Editing a minibinder against a staphylococcal sigma factor

The target was a Sigma-70 family RNA polymerase sigma factor from Staphylococcus.

Target sequence: MRYDKATVKEFILNYHKTINSSDAYNEDIDIDDFFNVNDQAETHDIDNNIEESIFYNELEAVVERVATEKEHNLFLLLCNGVSFEKAGSIFGVKEARAKQMLNKLLDKLELV

Starting binder: MRELIRLLRRLERIVPTGDRREILESIEELIDEARAHGDRRAVDILQFMYDTAEGGAGRSRRLVAVLIRIMLRQLEEEERAAQ

Backbone model:
């Protein structure tokens, strides 16, 4: 299946929200602890997100194969909700460069 | 630089199952080492990692693991280039 740039970009930038939305039902309960290790609950609401998890795993495998290491790491940061500004800081580049890096990755994915 | 890489690899092994205190203590050790070497960018990334681990939700382990991977590759490339 071809990876459309707009569709993939939207997925990457919003994937963290999909995972966090399964956690939204528990926001009335304070579970912001890093070590809230619930082996069953920590797998997210997998039944509601199975298609997204499958797509993510397939996409990440392709990214690992075709992207530079920096592009792969940017993908991982963005999918975890890190902003372009912060991702740029982590790579030692400006926000605009981080956006260009994502665009280059999207070009590669479209050609798969 | 080699000591920072060694400490990062140790932390990488701890993160999947370690408790918060163990992980935070390891990050503090890394921050001290990065400061001793004057590596300001490493300090900034490690501070972000610490903040993520201290106050983060249940997926903070994954973000910490990603940050470790990024730092390891950058430091290993720097070490290679310095040879």
């Amino acid at each position: 299946m071809r990876y459309d740039k707009a569709t993939v970009k939207e997925f990457i930038l919003n994937y963290h929200k999909t995972i966090n939305s399964s956690d939204a039902y528990n926001e009335d309960i304070d579970i912001d602890d890093f070590f809230n290790v619930n082996d069953q609950a920590e797998t997210h609401d997998i039944d509601n997100n199975i298609e997204e998890s499958i797509f993510y795993n397939e996409l990440e495998a392709v990214v690992e194969r075709v992207a530079t290491e920096k592009e792969h790491n940017l993908f991982l940061l963005l999918c975890n909700g890190v902003s372009f500004e912060k991702a740029g800081s982590i790579f030692g580049v400006k926000e605009a460069r981080a956006k260009q890096m994502l665009n280059k990755l999207l070009d590669k994915l479209e050609l798969v | 630089m080699r000591e920072l890489i060694r400490l990062l690899r140790r932390l990488e092994r701890i993160v999947p199952t370690g408790d918060r205190r163990e992980i935070l203590e390891s990050i503090e050790e890394l921050i001290d080492e990065a400061r001793a070497h004057g590596d300001r960018r490493a300090v900034d990334i490690l501070q972000f990692m610490y903040d993520t681990a201290e106050g983060g939700a249940g997926r903070s382990r994954r973000l910490v693991a990603v940050l470790i991977r990024i730092m390891l590759r950058q430091l290993e490339e720097e070490e290679r280039a310095a040879q």

Every structure and every effect on binding described here came from computation rather than experiment.

Mutant 1. We begin with R41Y/R69Q. Binder R41, in helix 3, hydrogen-bonded to the backbone of target I90, while R69, in helix 4, only grazed target H72, N73 and L76. Computed binding went down. Y41 kept the bond and leaned against I90, and Q69 made no lasting contact. But the binder moved, with its L67 losing target I90 and its I70 losing both I90 and F91. That lost hydrophobic packing may explain the drop, and the starting design remained the incumbent.

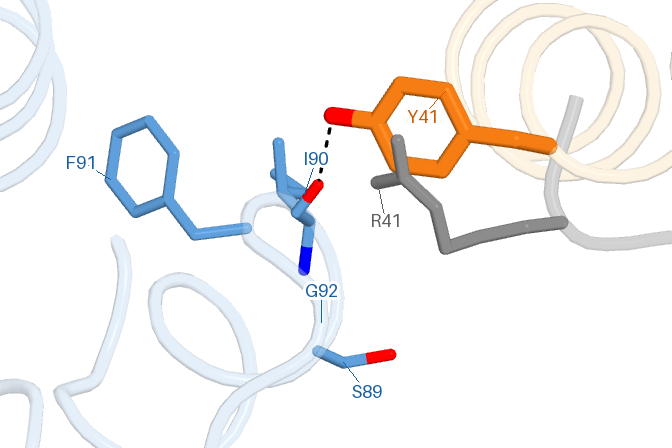
R41Y beside target S89, I90, F91 and G92, with the old side chain in gray, the new one in orange and target residues in blue. In every panel, a dashed line is a polar contact in that particular model; only those that persist from model to model count as bonds in the text.

Mutant 2. G56W replaced a loop glycine that brushed target F34. Computed binding was essentially unchanged. The tryptophan found no stable partner, so its bulk apparently added little. As the binder resettled, its R59 gained target N20 and its L67 lost target I90. The incumbent stayed.

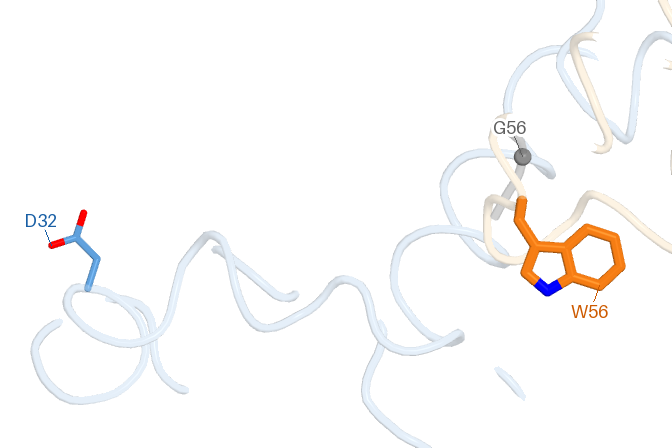
G56W, shown with target D32.

Mutant 3. S60P/I70F changed helix 4 in two places. S60 had rested against target F34, and I70 sat among target N73, L77, I90 and F91. This was a far poorer predicted binder and was discarded. The complex could not be modelled reliably, so there were no new contacts to read. Proline may have disturbed the helix, or phenylalanine may have overfilled the space that held isoleucine.

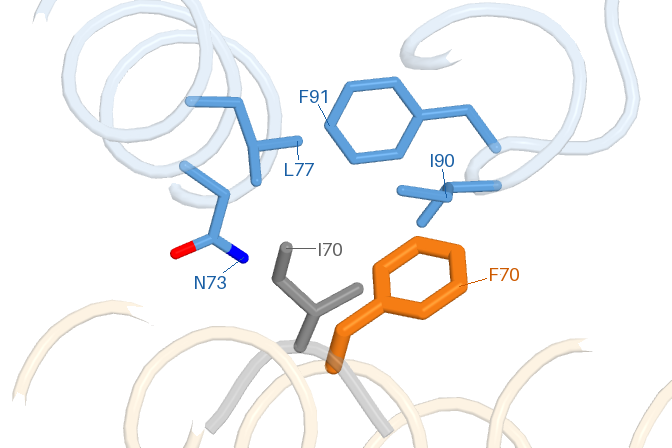
I70F among target N73, L77, I90 and F91.

Mutant 4. L63I altered a helix 4 leucine that lay against target V82. The edit was predicted to strengthen binding, and this mutant became the incumbent. I63 now met target L77 and N80. Isoleucine is just as large and hydrophobic as leucine but branches closer to the backbone, so the gain probably came from a better fit of shape.

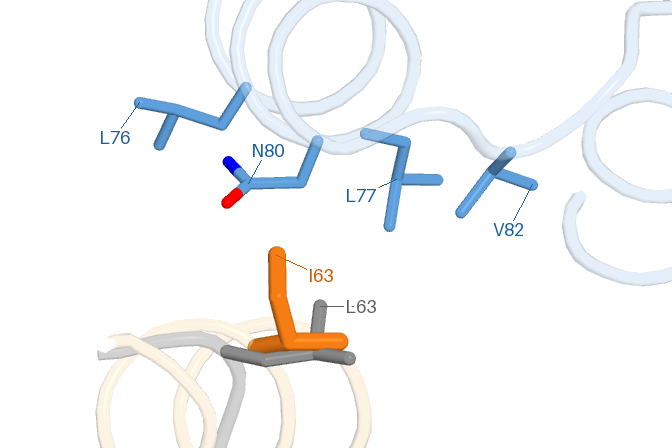
L63I with target L76, L77, N80 and V82.

Mutant 5. Next came A57P/R62T. Loop residue A57 skimmed target D23, while R62, in helix 4, formed a salt bridge with target E60 and leaned on L76. Computed binding went up, and both edits were carried forward. P57 lightly touched target N20, D23 and D33, T62 just reached N80, and binder I45 loosened from target I90. These contacts hardly explain a gain, especially with a salt bridge gone. Proline may have stiffened the loop in a useful shape, but neither edit was tested alone.

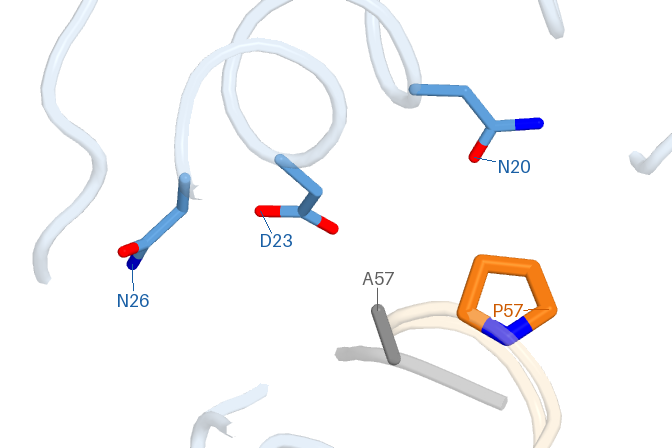
A57P near target N20, D23 and N26.

Mutant 6. In F48L/T62S, the first edit fell on a helix 3 ring that covered target V82, K86 and I90, and the second on a threonine in faint contact with target N80. Computed binding went down sharply, so the incumbent held. L48 reached only I90, S62 still grazed N80, and binder R20 lost target F34 and F35. Leucine was probably too small to cover the same surface, though the serine may have contributed.

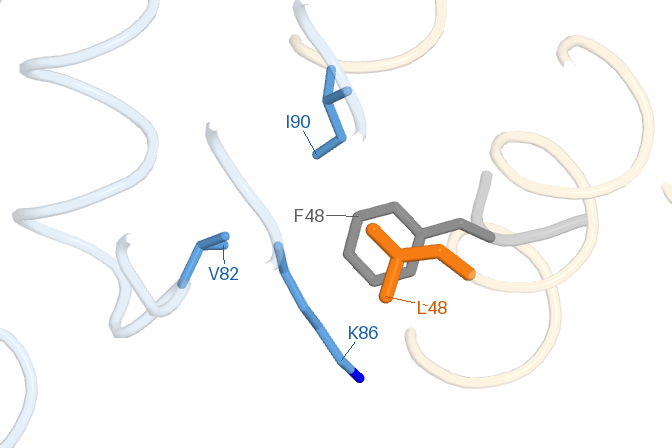
F48L facing target V82, K86 and I90.

Mutant 7. R59L/Q74V replaced a loop arginine lying against target I19 and N80, and a helix 4 glutamine hydrogen-bonded to the backbone of target I90. The pair was predicted to weaken binding and was dropped. L59 only brushed target F34, and V74 had no regular partner. Binder R41 gained a bond to the backbone of target F91, and binder I63 settled against target L77, without making up the difference. A valine side chain cannot hydrogen-bond, which offers one possible cause.

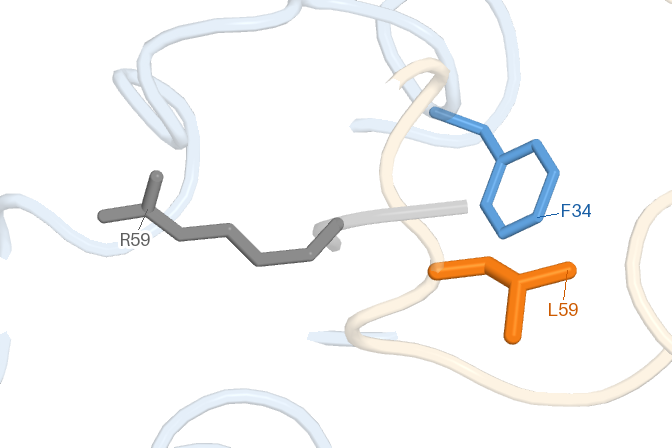
R59L with target F34, the old binder overlaid on the new pose.

Mutant 8. F48E put a negative charge in place of the ring that spanned target V82, K86 and I90. It was a poorer predicted binder than the incumbent, which stayed. E48 formed a salt bridge with K86 but gave up V82 and I90, and binder R20 and R73 lost packing against target F35 and E69, respectively. Notice that both replacements at position 48 covered less of this patch. Broad nonpolar contact seemed to be worth more here than a charge pair.

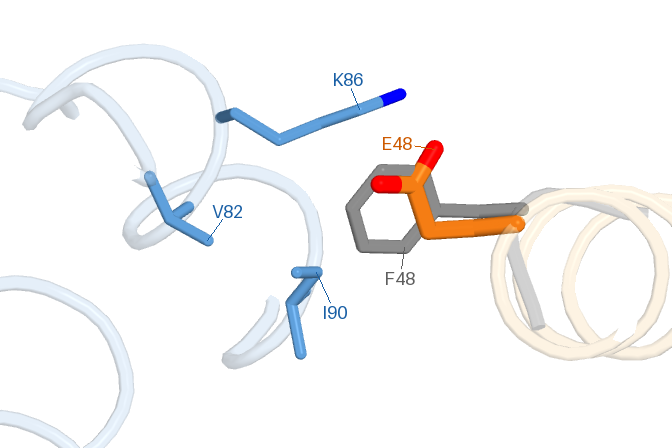
F48E facing target V82, K86 and I90.

Mutant 9. R41L/R61V removed two arginines, one bonded to the backbone of target I90 and the other, in helix 4, lying against target F34 and F35. Computed binding stayed about level, and neither edit was kept. L41 only skimmed target S89 and I90, and V61 had no persistent contact. The binder shifted, its R20 and R59 leaving target F34, F35 and I19 as its T62 and I63 closed on target N80 and V82. Those gains may have offset the losses.

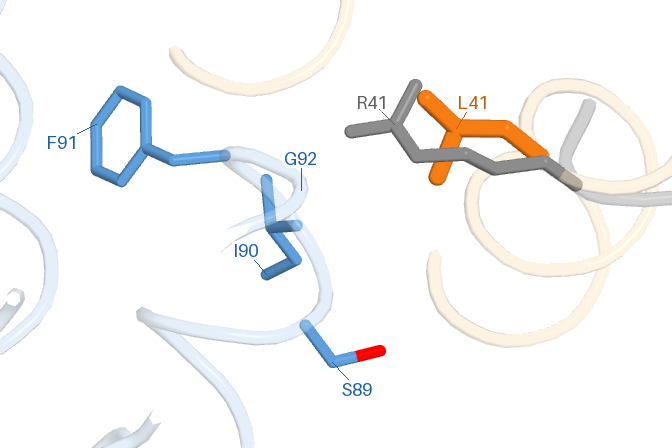
R41L beside target S89, I90, F91 and G92.

Mutant 10. R41N/R59K again changed the arginine bonded to the backbone of target I90, along with the one resting on target I19 and N80. Computed binding went down, leaving the incumbent in place. K59 kept I19 and formed hydrogen bonds to N20 and the backbone of N80, whereas N41 merely grazed target S89. Binder R20 and S60 also lost target F35 and F34, respectively. Asparagine was perhaps too short to reach I90, but since the lost bond was tolerated in mutant 9, it may not be the whole explanation.

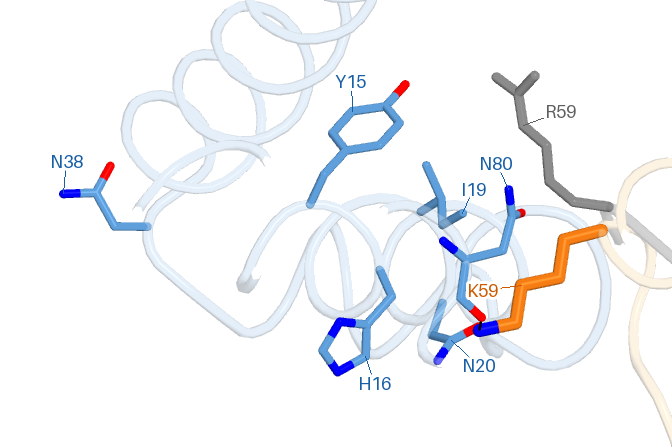
R59K with target Y15, H16, I19, N20, N38 and N80.

Mutant 11. I23L edited a helix 2 residue in contact with target F34. It was neither a better nor a poorer predicted binder, and was set aside. L23 lost its hold on F34, and as the binder moved, its R20 and S60 also left the F34 and F35 patch, while its T62 gained target N80. That aromatic pair appeared to contribute little.

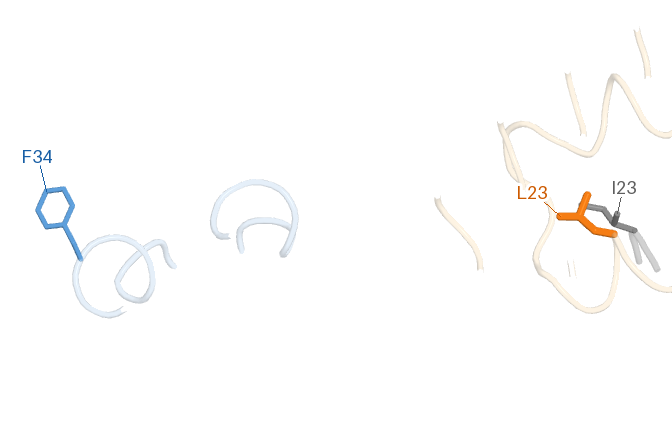
I23L, shown with target F34.

Mutant 12. R61K preserved the positive charge of a residue lying against target F34 and F35. Computed binding hardly moved, and the incumbent remained. K61 had no consistent partner, binder R20 lost target F35, and binder R59 lost target N80. Arginine's flat end can stack on aromatic rings in a way lysine cannot, but any such benefit seemed small here.

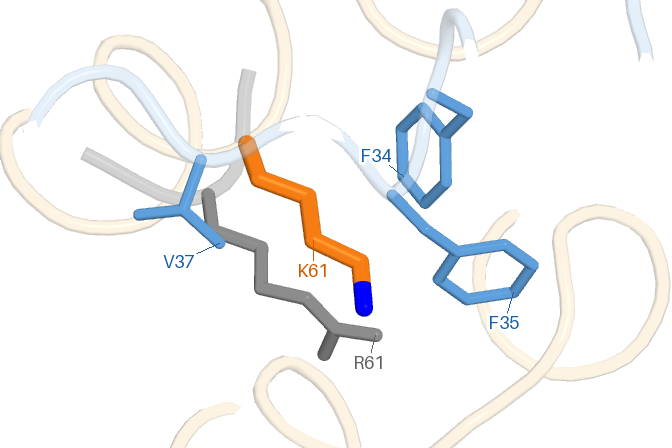
R61K near target F34, F35 and V37.

Mutant 13. R59A cut the loop arginine that touched target I19 and N80 down to a methyl group. No clear change in binding was predicted, and the edit was not adopted. A59 made no lasting contact, while binder I63 gained target L77 and binder S60 lost target F34. The arginine therefore looked dispensable. That points toward Q74V and R41N as the costs in mutants 7 and 10, although leucine or lysine at 59 could have had penalties of their own.

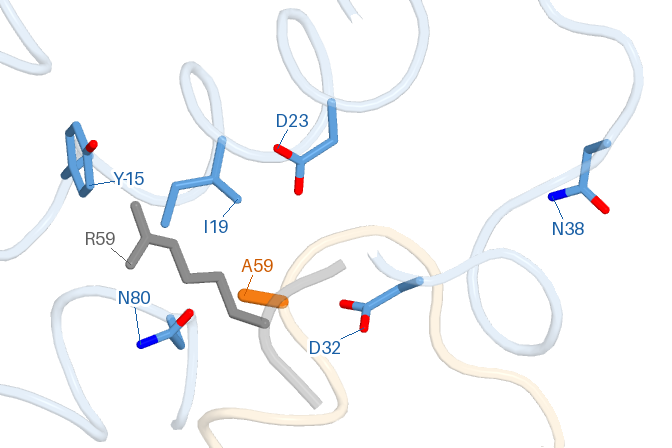
R59A with target Y15, I19, D23, D32, N38 and N80.

Mutant 14. A53M/R61V paired an alanine in helix 3, which grazed target F34, with the arginine against F34 and F35. Computed binding was much the same, so we still had the same incumbent. Neither new side chain engaged the target steadily, and the binder shifted, drawing its R20 and S60 off those rings too. Once again, this patch seemed expendable.

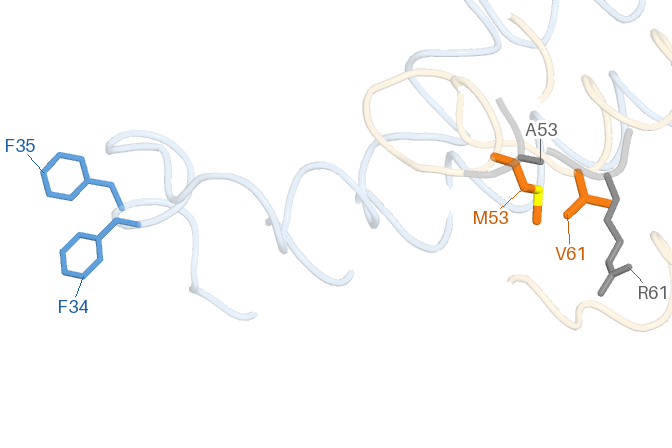
R61V and A53M near target F34 and F35.

Mutant 15. R41H/I45N changed neighbours one turn apart on helix 3. R41 bonded to the backbone of target I90, which I45 touched only lightly. This was a better predicted binder and took over as the incumbent. H41 and N45 both hydrogen-bonded to the I90 backbone, and binder T62 pressed against target N80. Exposed backbone near the end of a target helix often has hydrogen-bonding capacity to spare, so an added polar partner plausibly helped, though the two edits cannot be credited separately.

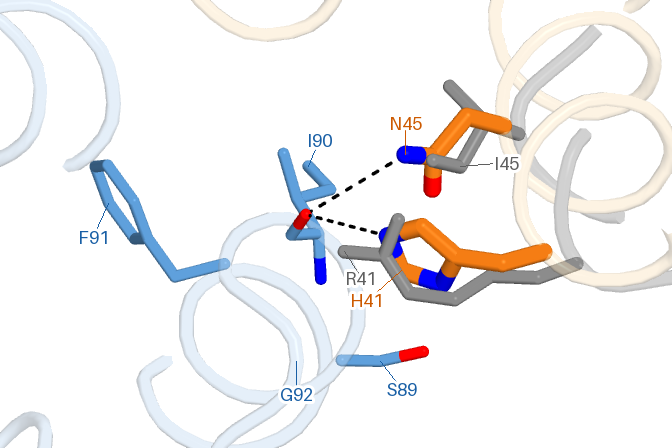
R41H and I45N beside target S89, I90, F91 and G92.

Mutant 16. L67V/A82S altered two residues of helix 4. L67 lay against target I90, and A82 had no regular contact. Computed binding went up, and both edits were kept. V67 still met I90, while S82 stayed clear of the target. The binder repositioned, bringing its N45 snugly against I90, while its R20 lost a salt bridge with target D32 and its A53 left target F34. The smaller valine may have let the helices seat more closely, but an indirect effect of the serine was not excluded.

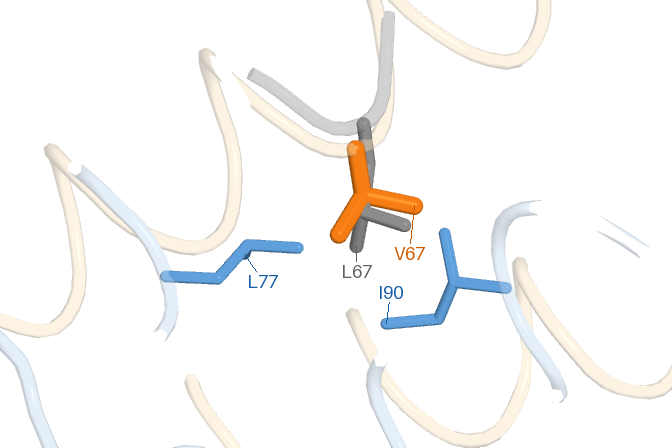
L67V with target L77 and I90.

That mutant was the best overall and a far better predicted binder than the start, with a confidently modelled interface. It carried R41H/I45N/A57P/R62T/L63I/L67V/A82S.

Final binder: MRELIRLLRRLERIVPTGDRREILESIEELIDEARAHGDRHAVDNLQFMYDTAEGGPGRSRTIVAVVIRIMLRQLEEEERASQ

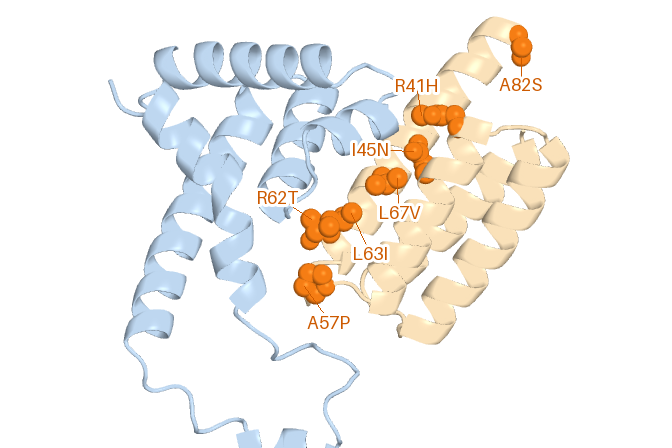
The whole final complex, with the target in pale blue, the binder in pale orange and side chains that differ from the start as orange spheres.

So what does this target want? The predictions favor a binder whose helices 3 and 4 surround target I90 with two kinds of chemistry. Polar side chains, here binder H41, N45 and Q74, hydrogen-bond to its backbone, with Q74 also reaching that of target F91. Nonpolar ones cover the side chains, led by the aromatic F48 across target V82, K86 and I90.

Along helix 4, the predictions favor compact, branched residues: I63 against target N80 and V82, V66 against N73, L76 and L77, V67 against I90, and I70 against N73, I90 and F91. At the edges, binder P57, R59 and T62 meet target N20, I19 and N80, respectively, and R73 pairs with target E69. V66 and R73 were never varied, so their value is inferred from the structure alone.

The predictions argue against a smaller or charged residue at 48, even one that gains a salt bridge. With less certainty, because these came in pairs, they discourage proline at 60, phenylalanine at 70, valine at 74, and tyrosine or asparagine at 41. They show little reward for keeping arginine at 59 or for pursuing target F34 and F35, and favor a close fit around target I90 instead.